# Fitting a three-helix minibinder to ribosomal protein L27

The surface that the binder covers is assembled from distant parts of the target chain: its first few residues, a strand-and-loop segment past the middle, and the short tail at its end. Much of it is greasy or aromatic, but arginines and lysines stand among the nonpolar side chains. The target is 60S ribosomal protein L27 from Mesangiospermae, a component of the large ribosomal subunit. The binder is a minibinder of 90 residues with three helices.

Target: MVKFLKPNKAVIVLQGRYAGRKAVIIRAFDDGTRDRAYGHCLVAGIKKYPAKVIRKDSAKKTAKKSRVKAFIKLVNYRHLMPTRYTLDVDLKDVVTIDSLQSKDKKVSAAKETKKRFEERFKTGKNRWFFTKLRF

Starting design: DEELEEEYERLLDEVDDLLEEAGYDPKKSEKNFKIFKKELEKVTDERDRLWELILKAPKKDQDKYYIQLLRLYIKVLKEFFKEKKKEEKQ

Folding the sequences together gives this model.
């Protein structure tokens, strides 16, 4: 397993639709697979970042600001930049290769990933991951 | 071996520090991202060569190539900030 690209490592996507977005590695395929003969990762990332939450916000307003949208993708190693951060949100049972086999499975996995990211964000942990990378 | 691990951790810290340094301006964000992409494109061949070396190397030899790859990303980030500052002065 490549040292940079281990499960739970937070990375930045460098190319494609989600370039510039933060993601976490769920699984790495150093030797590739039948469909992809190159090193690649299954990642779950932030499609829409949550807003800043303050203590004065009502429970309703806090819930609205805490919404996250997630994406799930297979990404070539070459298009990932490693960071010093990790994210230990358990997604292995939800985000799998099978999740990418159909649109319905992909939507379902993204919905569950969204829920787990939102729960983590509300704890206040991993603030770096839930903050948009500023260019 | 121990020196390589310390250098790896130091370089990761430097990458993350550079990523946090950027100020955010929504009006300039797309322009700044294009600058970053341009600098990244200049090193595509070297990035690809390093990844080939990493993927072919035994685990014990991979660390030295990882370090070179991190140094490459740090170079790209530093050039991006240099070019970003030039654009801001114009």
């Amino acid at each position: 397993m490549v040292k940079f690209l281990k499960p739970n490592k937070a990375v930045i996507v460098l190319q494609g639709r989600y370039a510039g977005r933060k993601a976490v590695i769920i699984r790495a395929f150093d030797d590739g697979t039948r469909d992809r003969a190159y090193g690649h990762c299954l990642v779950a990332g932030i499609k829409k970042y949550p807003a800043k939450v303050i203590r004065k916000d009502s429970a309703k307003k806090t819930a609205k600001k805490s919404r996250v949208k997630a994406f799930i993708k297979l990404v070539n190693y070459r298009h990932l930049m490693p960071t010093r951060y990790t994210l230990d949100v358990d997604l292995k049972d939800v985000v799998t290769i099978d999740s990418l086999q159909s649109k319905d499975k992909k939507v379902s996995a993204a919905k569950e990933t969204k829920k787990r990211f939102e729960e983590r964000f509300k704890t206040g942990k991993n603030r770096w991951f839930f903050t948009k990378l500023r260019f | 071996d121990e020196e390589l691990e310390e250098e790896y951790e130091r370089l990761l810290d430097e990458v993350d520090d550079l990523l946090e340094e950027a100020g955010y301006d929504p009006k300039k964000s797309e322009k700044n991202f294009k600058i970053f992409k341009k600098e990244l494109e200049k090193v595509t061949d070297e990035r690809d060569r390093l990844w080939e070396l990493i993927l072919k190397a035994p685990k014990k030899d991979q660390d030295k190539y990882y370090i070179q790859l991190l140094r490459l990303y740090i170079k790209v980030l530093k050039e991006f900030f240099k070019e970003k500052k030039k654009e801001e002065k114009q």

Every structure and every binding result below comes from a computer model, not from an experiment, so whether any of these designs really binds is unknown.

In the starting design, three regions of contact can be told apart. Binder helix 1 runs past the target's R84 and Y85, with D13 and D16 both forming salt bridges with R84. Early helix 2 meets the target's tail, where F33 and F36 pack on F135. The far end of helix 2 and the start of helix 3 hold the target's first residues and its R78, with W51 lying across V2, L5, Y77 and R78, and with Y66, L69 and L70 gathered around F4. Each round alters the running best, and a replacement is carried forward only if the predicted binding improves.

## 1. Positions 19, 33, 55 and 59

Four replacements enter together: L to I at position 19, F to W at 33, L to E at 55 and K to E at 59. Binding to the target is what is examined for this variant, and the result is predicted parity with the running best, so the starting design stays. On helix 2, W33 keeps the packing of F33 on the target's A19, G20 and F135 and adds L133. E55 gives up L55's packing on Y77 for a salt bridge with R78. On helix 1, I19 holds I12 and L133 only weakly, where L19 packed on both. The gains and losses may offset one another, but the round cannot separate them.

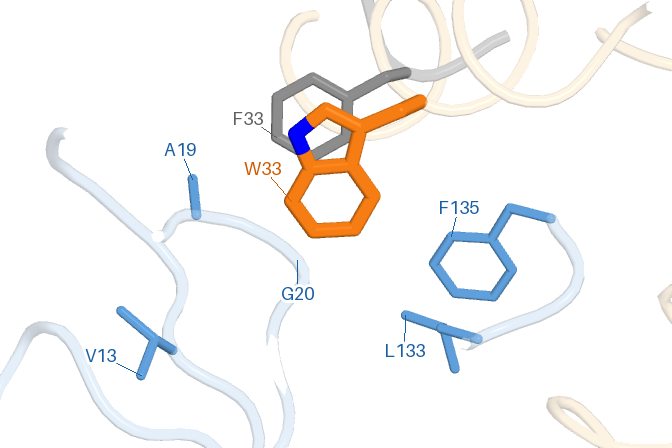
F to W at binder position 33, with the old side chain in gray, the new one in orange, and the target's V13, A19, G20, L133 and F135 in blue. These views use one predicted model apiece and draw its polar contacts as dashes; a bond that most other predictions lack is treated as absent in the text.

## 2. Position 36

A single replacement is made, F to G at position 36. The variant is a clear drop: it is predicted to bind the target far worse, and it is not kept. F36 sits on helix 2, where its ring packs on the target's L14 and F135. The model finds no placement of the variant that can be trusted, so there are no new contacts to read. Glycine has no side chain with which to fill the space of the ring, and that is the likely reason.

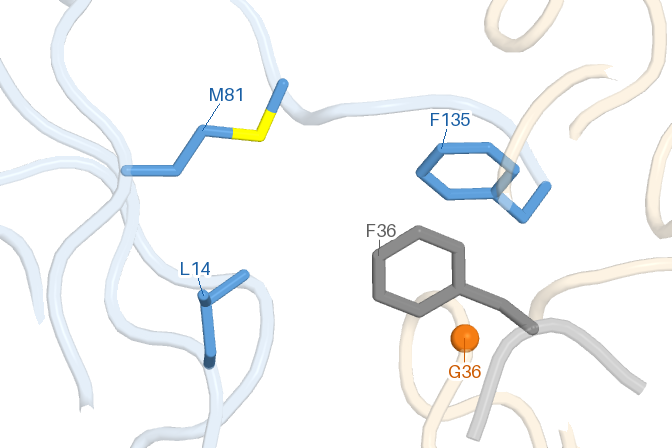
F to G at binder position 36, beside the target's L14, M81 and F135.

## 3. Positions 13, 24, 40 and 69

The replacements are D to T at position 13, Y to L at 24, L to Q at 40 and L to E at 69. Together they leave the binder a weaker one by prediction, and the starting design remains the running best. On helix 1, T13 loses the salt bridge that D13 makes with the target's R84, while L24 exchanges packing on R134 for packing on F135. On helix 2, Q40 has only a faint hold on L14. On helix 3, E69 no longer packs on F4. Polar or charged side chains now stand where leucines met nonpolar residues, which probably contributes, though no single replacement can be blamed.

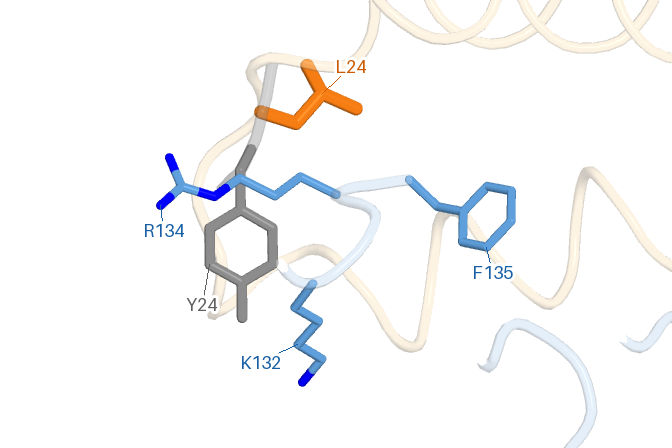
Y to L at binder position 24, near the target's K132, R134 and F135.

## 4. Positions 8, 36, 63 and 73

Here the replacements are Y to E at position 8, F to L at 36, D to I at 63 and Y to D at 73. Binding to the target is what is examined for the variant, and the result is a predicted loss relative to the running best, which is unchanged. Before the round, Y8 packs on the target's K3 and F4, F36 on L14 and F135, and Y73 on L14 and M81, with a hydrogen bond from Y73 to the backbone of L80. D63 forms a salt bridge with K3. The variant has no reliable modelled position, so what replaces these contacts is unknown. Three aromatic rings and one useful charge go at once, a plausible cause that the round cannot divide.

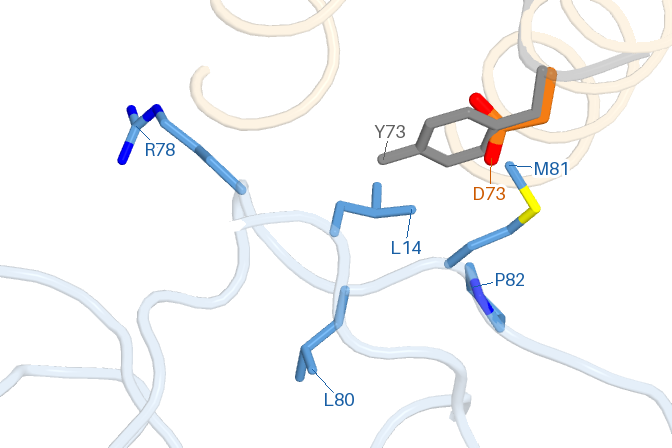
Y to D at binder position 73, near the target's L14, R78, L80, M81 and P82.

## 5. Positions 25, 33, 37 and 51

This round combines D to M at position 25, F to W at 33, K to H at 37 and W to Y at 51. The variant is a drop, expected to bind the target worse than the running best, and none of it is kept. W51, late in helix 2, packs on the target's V2, L5, Y77 and R78, and F33 packs on A19, G20 and F135. D25 and K37 have only marginal contact, with F135 and L14 respectively. Again the model offers no dependable arrangement for the variant. The smaller ring at 51 may cover less of the target, but that remains a guess.

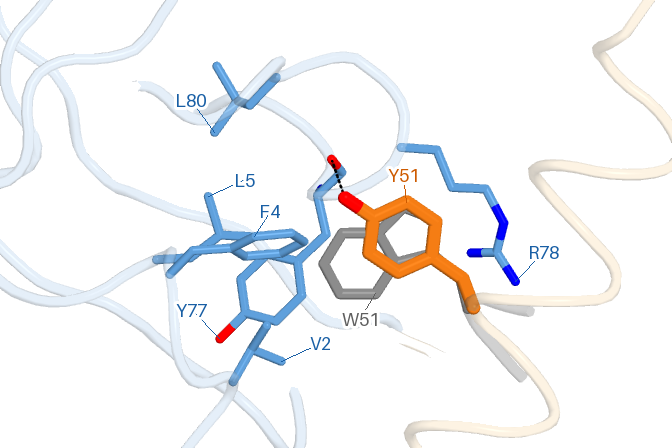
W to Y at binder position 51, with the target's V2, F4, L5, Y77, R78 and L80.

## 6. Position 69

L to N at position 69, made alone, leaves the binder a weaker binder in the model's estimate, and L69 stays. This helix 3 residue packs on the target's F4, and N69 has no lasting contact with the target. Elsewhere E5 packs on K3 and Y8 gains a hydrogen bond to the backbone of F4, but W51 loses its packing on L5 and R47 its hydrogen bond to the backbone of R78. Asparagine is polar and a poor match for a phenylalanine ring, which probably explains the loss.

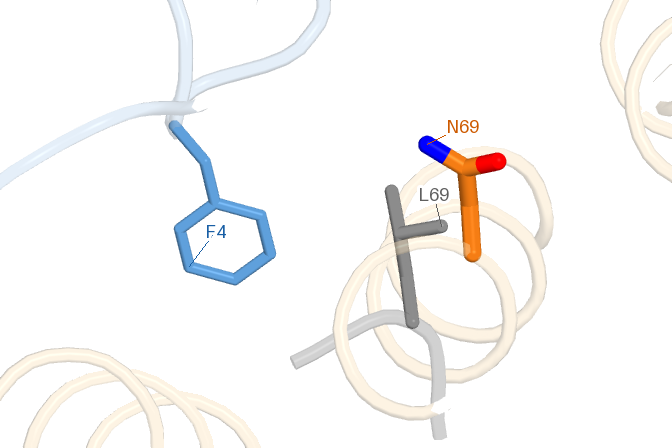
L to N at binder position 69, facing the target's F4.

## 7. Position 16

One replacement is made, D to T at position 16. Binding to the target is what is examined for the variant, and the result is a large predicted gain over the running best. T16 is carried forward. On helix 1, D16 packs on the target's R84 and Y85 and forms a salt bridge with R84. T16 keeps the packing and replaces the salt bridge with a hydrogen bond to the backbone of R84. Nearby, L12 now packs on P82 and V15 on M81, while L19 loses L133 and Y24 loses R134. D13 still supplies a negative charge to R84, so the charge at 16 may be one the interface can spare.

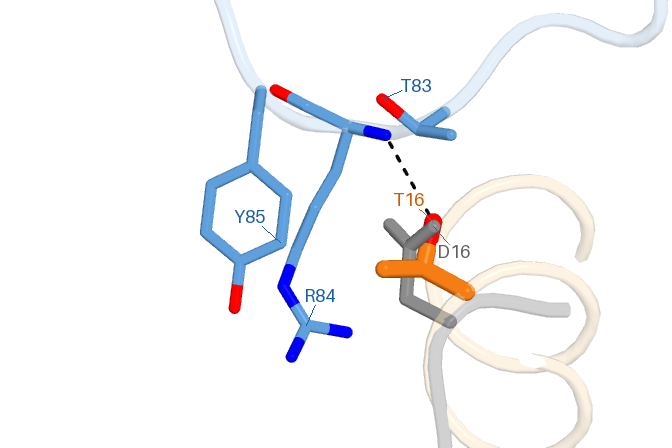
D to T at binder position 16, beside the target's T83, R84 and Y85.

## 8. Position 52

E to D at position 52 is tested alone on the design that carries T16. The variant brings no gain and no loss: it is predicted to bind about as well as the running best, which keeps E52. This helix 2 residue has slight contact with the target's R78, and D52 forms a salt bridge with it. The extra salt bridge brings no visible benefit, perhaps because D48 already pairs with the same arginine.

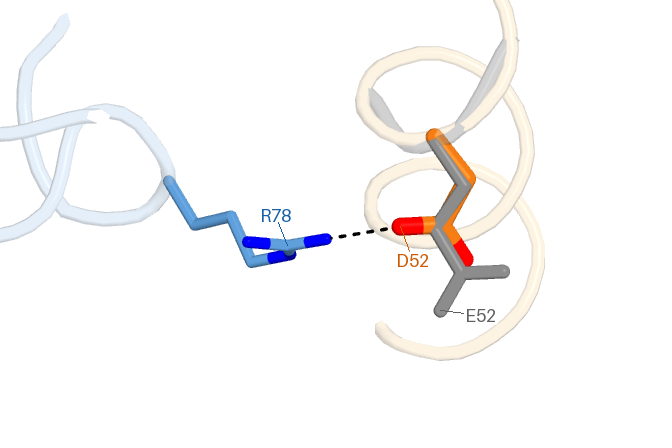
E to D at binder position 52, beside the target's R78.

## 9. Positions 24, 40, 55 and 63

The four replacements are Y to F at position 24, L to I at 40, L to I at 55 and D to N at 63. Together they leave the binder a weaker binder, as modelled, and the running best does not change. On helix 2, I40 and I55 lose the steady packing that the leucines make on the target's L14 and Y77. On helix 3, D63 hydrogen bonds to the backbone of V2, and N63 hydrogen bonds to K3 instead. F24 makes only slight contact with R134. Asparagine lacks the negative charge that suits a lysine, one likely factor beside the lost leucine packing.

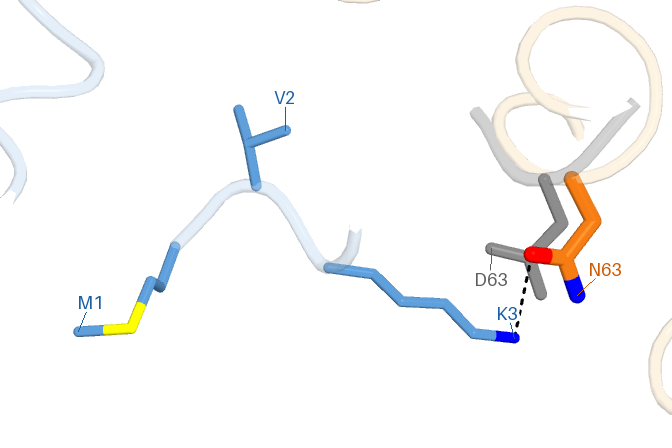
D to N at binder position 63, near the target's M1, V2 and K3.

## 10. Positions 8, 12, 16 and 66

Y to W at position 8, L to R at 12, T to F at 16 and Y to F at 66 are made together. Binding to the target is what is examined for the variant, and the result is a large predicted loss relative to the running best, so all four are dropped. On helix 1, R12 loses the packing of L12 on the target's P82 while staying against T83 and R84. F16 packs on R84, Y85 and W128 but loses the hydrogen bond to the backbone of R84. E20 loses its salt bridge with R84, and on helix 3 F66 no longer packs on V2. R12 brings a positive charge close to R84, which probably does harm, although its share is unknown.

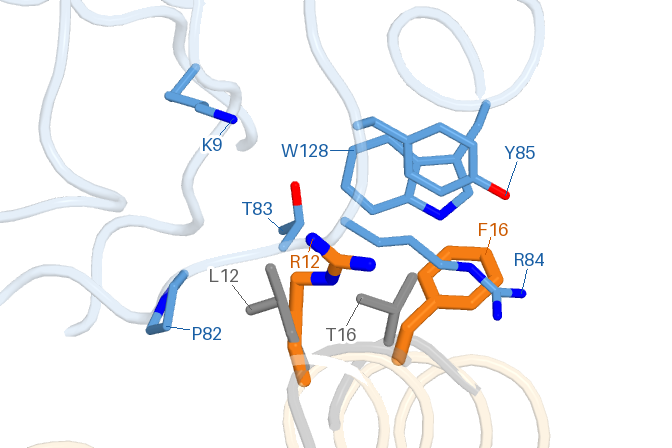
T to F at binder position 16 and L to R at position 12, with the target's K9, P82, T83, R84, Y85 and W128.

## 11. Positions 5, 12, 33 and 51

The replacements are E to Q at position 5, L to F at 12, F to Y at 33 and W to Y at 51. The variant is a steep drop, predicted to bind the target far worse, and the running best stands. F12 actually packs on more of the target than L12, adding F4 and K9. On helix 2, however, Y33 keeps A19 but loses G20 and F135, and Y51 gives up L5. Q5 has little contact, as E5 did. The more polar tyrosine at 33 may fit this nonpolar patch less well, but the replacements are not separated.

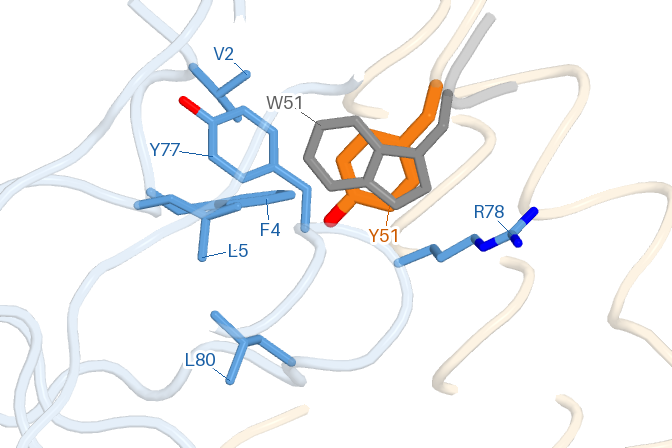
W to Y at binder position 51, with the target's V2, F4, L5, Y77, R78 and L80.

## 12. Position 81

F to I at position 81, made alone, leaves the binder a weaker binder by prediction, and F81 is retained. Neither side chain on helix 3 has a steady contact with the target. The one change at the interface is the loss of a hydrogen bond between the backbones of the binder's A22 and the target's F135. The contacts do not explain the result. An effect on the binder's own packing is possible, but it cannot be seen here.

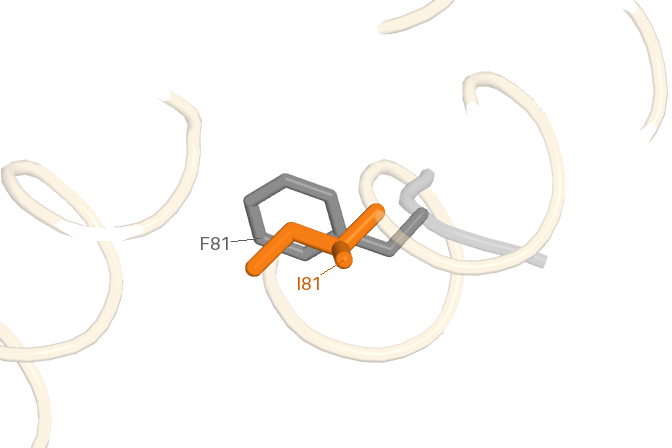
F to I at binder position 81, where no target residue is close enough to be drawn.

## 13. Position 33

F to E at position 33 is the only replacement. Binding to the target is what is examined for the variant, and the result is a predicted loss relative to the running best, so F33 stays. On helix 2, F33 packs on the target's A19, G20 and F135. E33 has only loose contact with A19, R21, K132 and F135. The binder's S29 also loses its contacts with R134, and A22 its backbone hydrogen bond with F135. A charged side chain is poorly suited to a nonpolar patch, and the two basic residues nearby do not appear to make up for that.

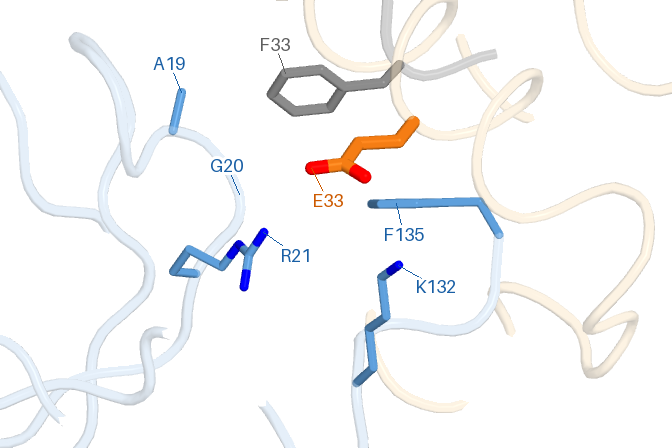
F to E at binder position 33, with the target's A19, G20, R21, K132 and F135.

## 14. Positions 5, 8, 12 and 51

The round joins E to M at position 5, Y to E at 8, L to T at 12 and W to Y at 51. The variant is a large drop, expected to bind the target far worse, and nothing is carried forward. On helix 1, E8 forms a salt bridge with the target's K3 but loses Y8's packing on V2 and F4, and T12 keeps R84 but loses P82 and T83. On helix 2, Y51 gains hydrogen bonds to the backbones of Y77 and L80 and loses L5. The new polar contacts apparently do not repay the lost nonpolar packing, though the blame cannot be divided.

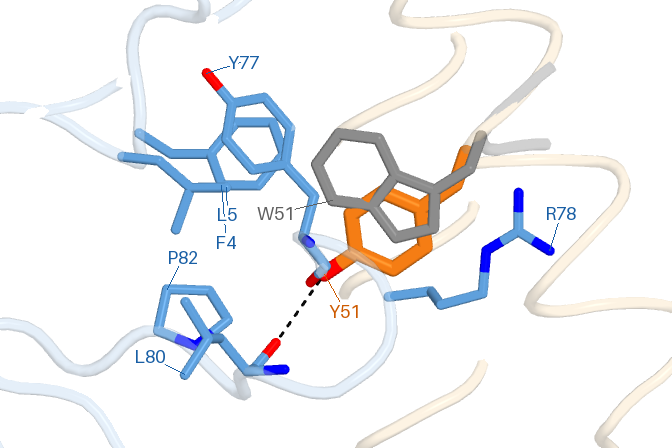
W to Y at binder position 51, with the target's F4, L5, Y77, R78, L80 and P82.

## 15. Positions 8, 55, 70 and 73

Y to L at position 8, L to E at 55, L to S at 70 and Y to E at 73 together leave the binder a far weaker binder in the prediction. The running best is unchanged. L8 still packs on the target's F4 but no longer on V2. E55 trades Y77 for a salt bridge with R78. On helix 3, S70 has only a faint contact with F4, and E73 keeps M81 but loses L14. Small or charged side chains replace greasy ones around F4 and L14, a probable but shared cause.

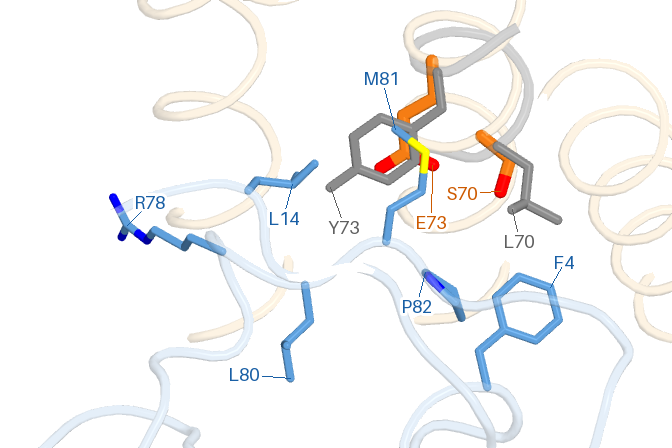
Y to E at binder position 73 and L to S at position 70, with the target's F4, L14, R78, L80, M81 and P82.

## 16. Positions 24, 52, 77 and 84

The replacements are Y to R at position 24, E to D at 52, L to F at 77 and K to V at 84. Binding to the target is what is examined for the variant, and the result is a predicted gain over the running best. All four are carried forward beside T16. On helix 3, F77 packs on the target's M81, which L77 does not reach steadily. D52 forms its salt bridge with R78, R24 has slight contact with R134, and V84 has none that lasts. D52 alone brought no gain on this same background, so the improvement probably needs at least one of the others. The larger F77 is a candidate, not a proven cause.

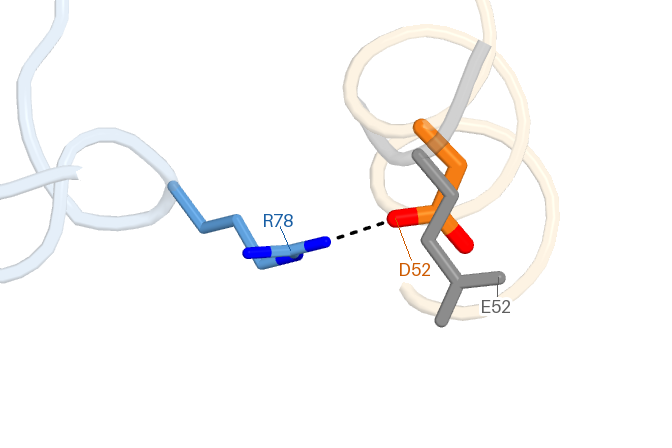
E to D at binder position 52, beside the target's R78.

## 17. Positions 8, 13, 16 and 55

On the new running best, the replacements are Y to M at position 8, D to S at 13, T to R at 16 and L to D at 55. The variant is a steep drop, predicted to bind the target far worse, and it is set aside. On helix 1, R16 still packs on the target's R84 and Y85 but sets like charge against R84. S13 keeps a hydrogen bond to R84 without the salt bridge, and the salt bridges of D17 and E20 with R84 disappear as well. M8 loses K3, and D55 exchanges Y77 for a salt bridge with R78. Repulsion between the two arginines is a likely contributor.

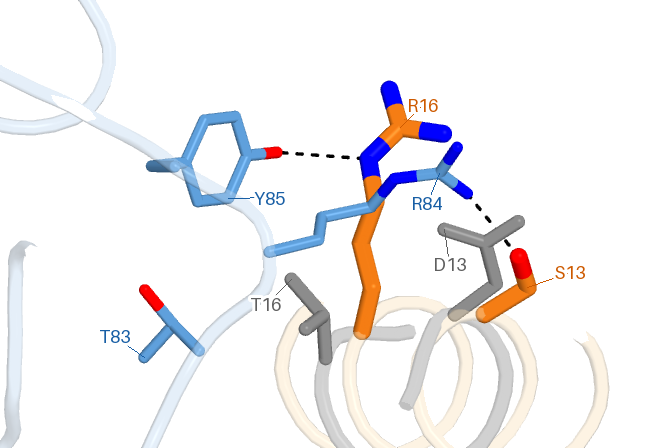
T to R at binder position 16 and D to S at position 13, near the target's T83, R84 and Y85.

## 18. Positions 12, 19, 20 and 28

L to Q at position 12, L to I at 19, E to Q at 20 and K to L at 28 leave the binder, taken together, a weaker binder as computed. None is kept. On helix 1, Q12 hydrogen bonds to the backbone of the target's P82 but no longer packs on it, and I19 exchanges L133 for M81. Q20 keeps its hydrogen bond to Y85 and its packing on W128 but loses the salt bridge with R84. D13 loses its salt bridge there too. The weaker negative charge around R84 may matter, though the round does not isolate it.

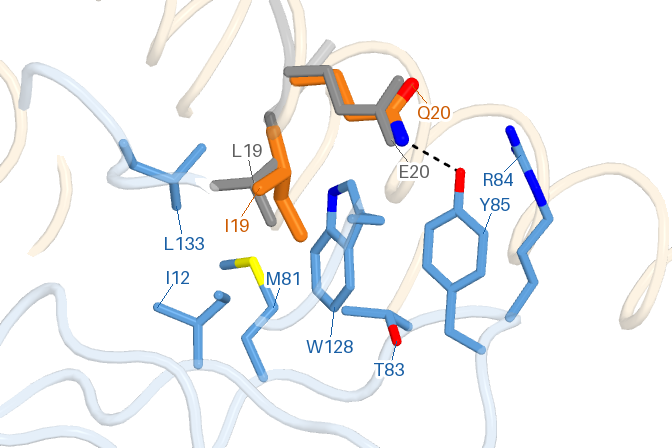
L to I at binder position 19 and E to Q at position 20, with the target's I12, M81, T83, R84, Y85, W128 and L133.

## 19. Positions 15, 16, 26 and 73

The replacements are V to W at position 15, T to W at 16, P to E at 26 and Y to S at 73. Binding to the target is what is examined for the variant, and the result is a large predicted loss relative to the running best, which stands. In that design V15 packs on the target's M81, T16 on R84 and Y85, P26 on R134, and Y73 on L14 and M81. The model gives no trustworthy pose for the variant, so its own contacts cannot be described. Two bulky tryptophans side by side on helix 1 may be too large for the space, but this is only an inference.

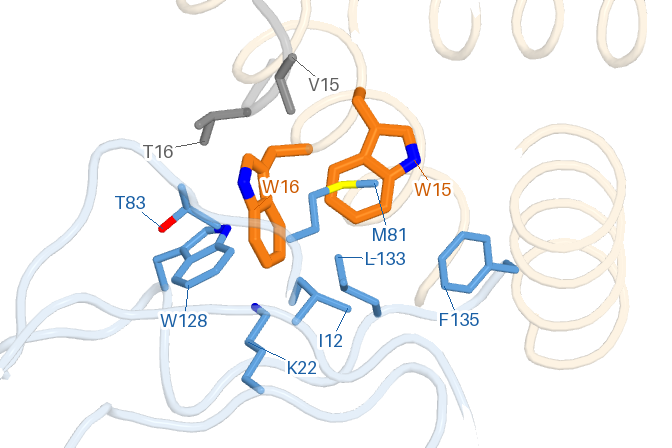
T to W at binder position 16 and V to W at position 15, laid onto the earlier design's pose, with the target's I12, K22, M81, T83, W128, L133 and F135.

## 20. The overall best design

The best design is the one reached in round 16. It differs from the start by D to T at position 16, Y to R at 24, E to D at 52, L to F at 77 and K to V at 84, and it is predicted to bind far better than the starting design.

Final design: DEELEEEYERLLDEVTDLLEEAGRDPKKSEKNFKIFKKELEKVTDERDRLWDLILKAPKKDQDKYYIQLLRLYIKVFKEFFKEVKKEEKQ

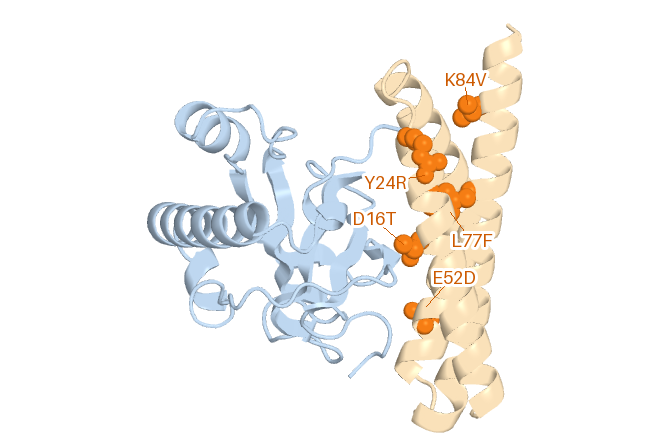
The whole final complex, with the target in pale blue, the binder in pale orange, and the side chains that differ from the start as orange spheres.

## 21. What this target wants from a binder

The predictions favor nonpolar side chains, many of them aromatic, against the greasy parts of the surface. The clearest evidence comes from replacements made alone: G at 36, N at 69 and E at 33 all lower the predicted binding. F36 and F33 serve the target's tail at F135, and L69 serves F4. At 33, tryptophan appears once at parity and once in a weaker variant, so it is tolerated at best, and tyrosine appears only in a losing combination.

Y8, L12, W51 and Y73 deserve similar caution. Every variant that changes one of them is predicted to be weaker, including three with tyrosine at 51, but always in company, so their separate worth is unproven.

Charge is favored where it answers a basic residue: D13, D17 and E20 around R84, D48 and D52 at R78, and E5 and D63 at K3. More acid is not always better. At 16, threonine alone is strongly preferred to aspartate, while phenylalanine, arginine and tryptophan occur only in losing combinations. At 55, an acid reaches R78 at the cost of Y77 and never brings a predicted gain.

What to avoid, then, is polarity against F4 or F135, positive charge beside R84, and bulk at position 16, the last two with the doubt that combined replacements leave. F81 is also best left alone, although its contacts do not say why. The benefit of the changes at 24, 52, 77 and 84 belongs to the group until each is tested separately.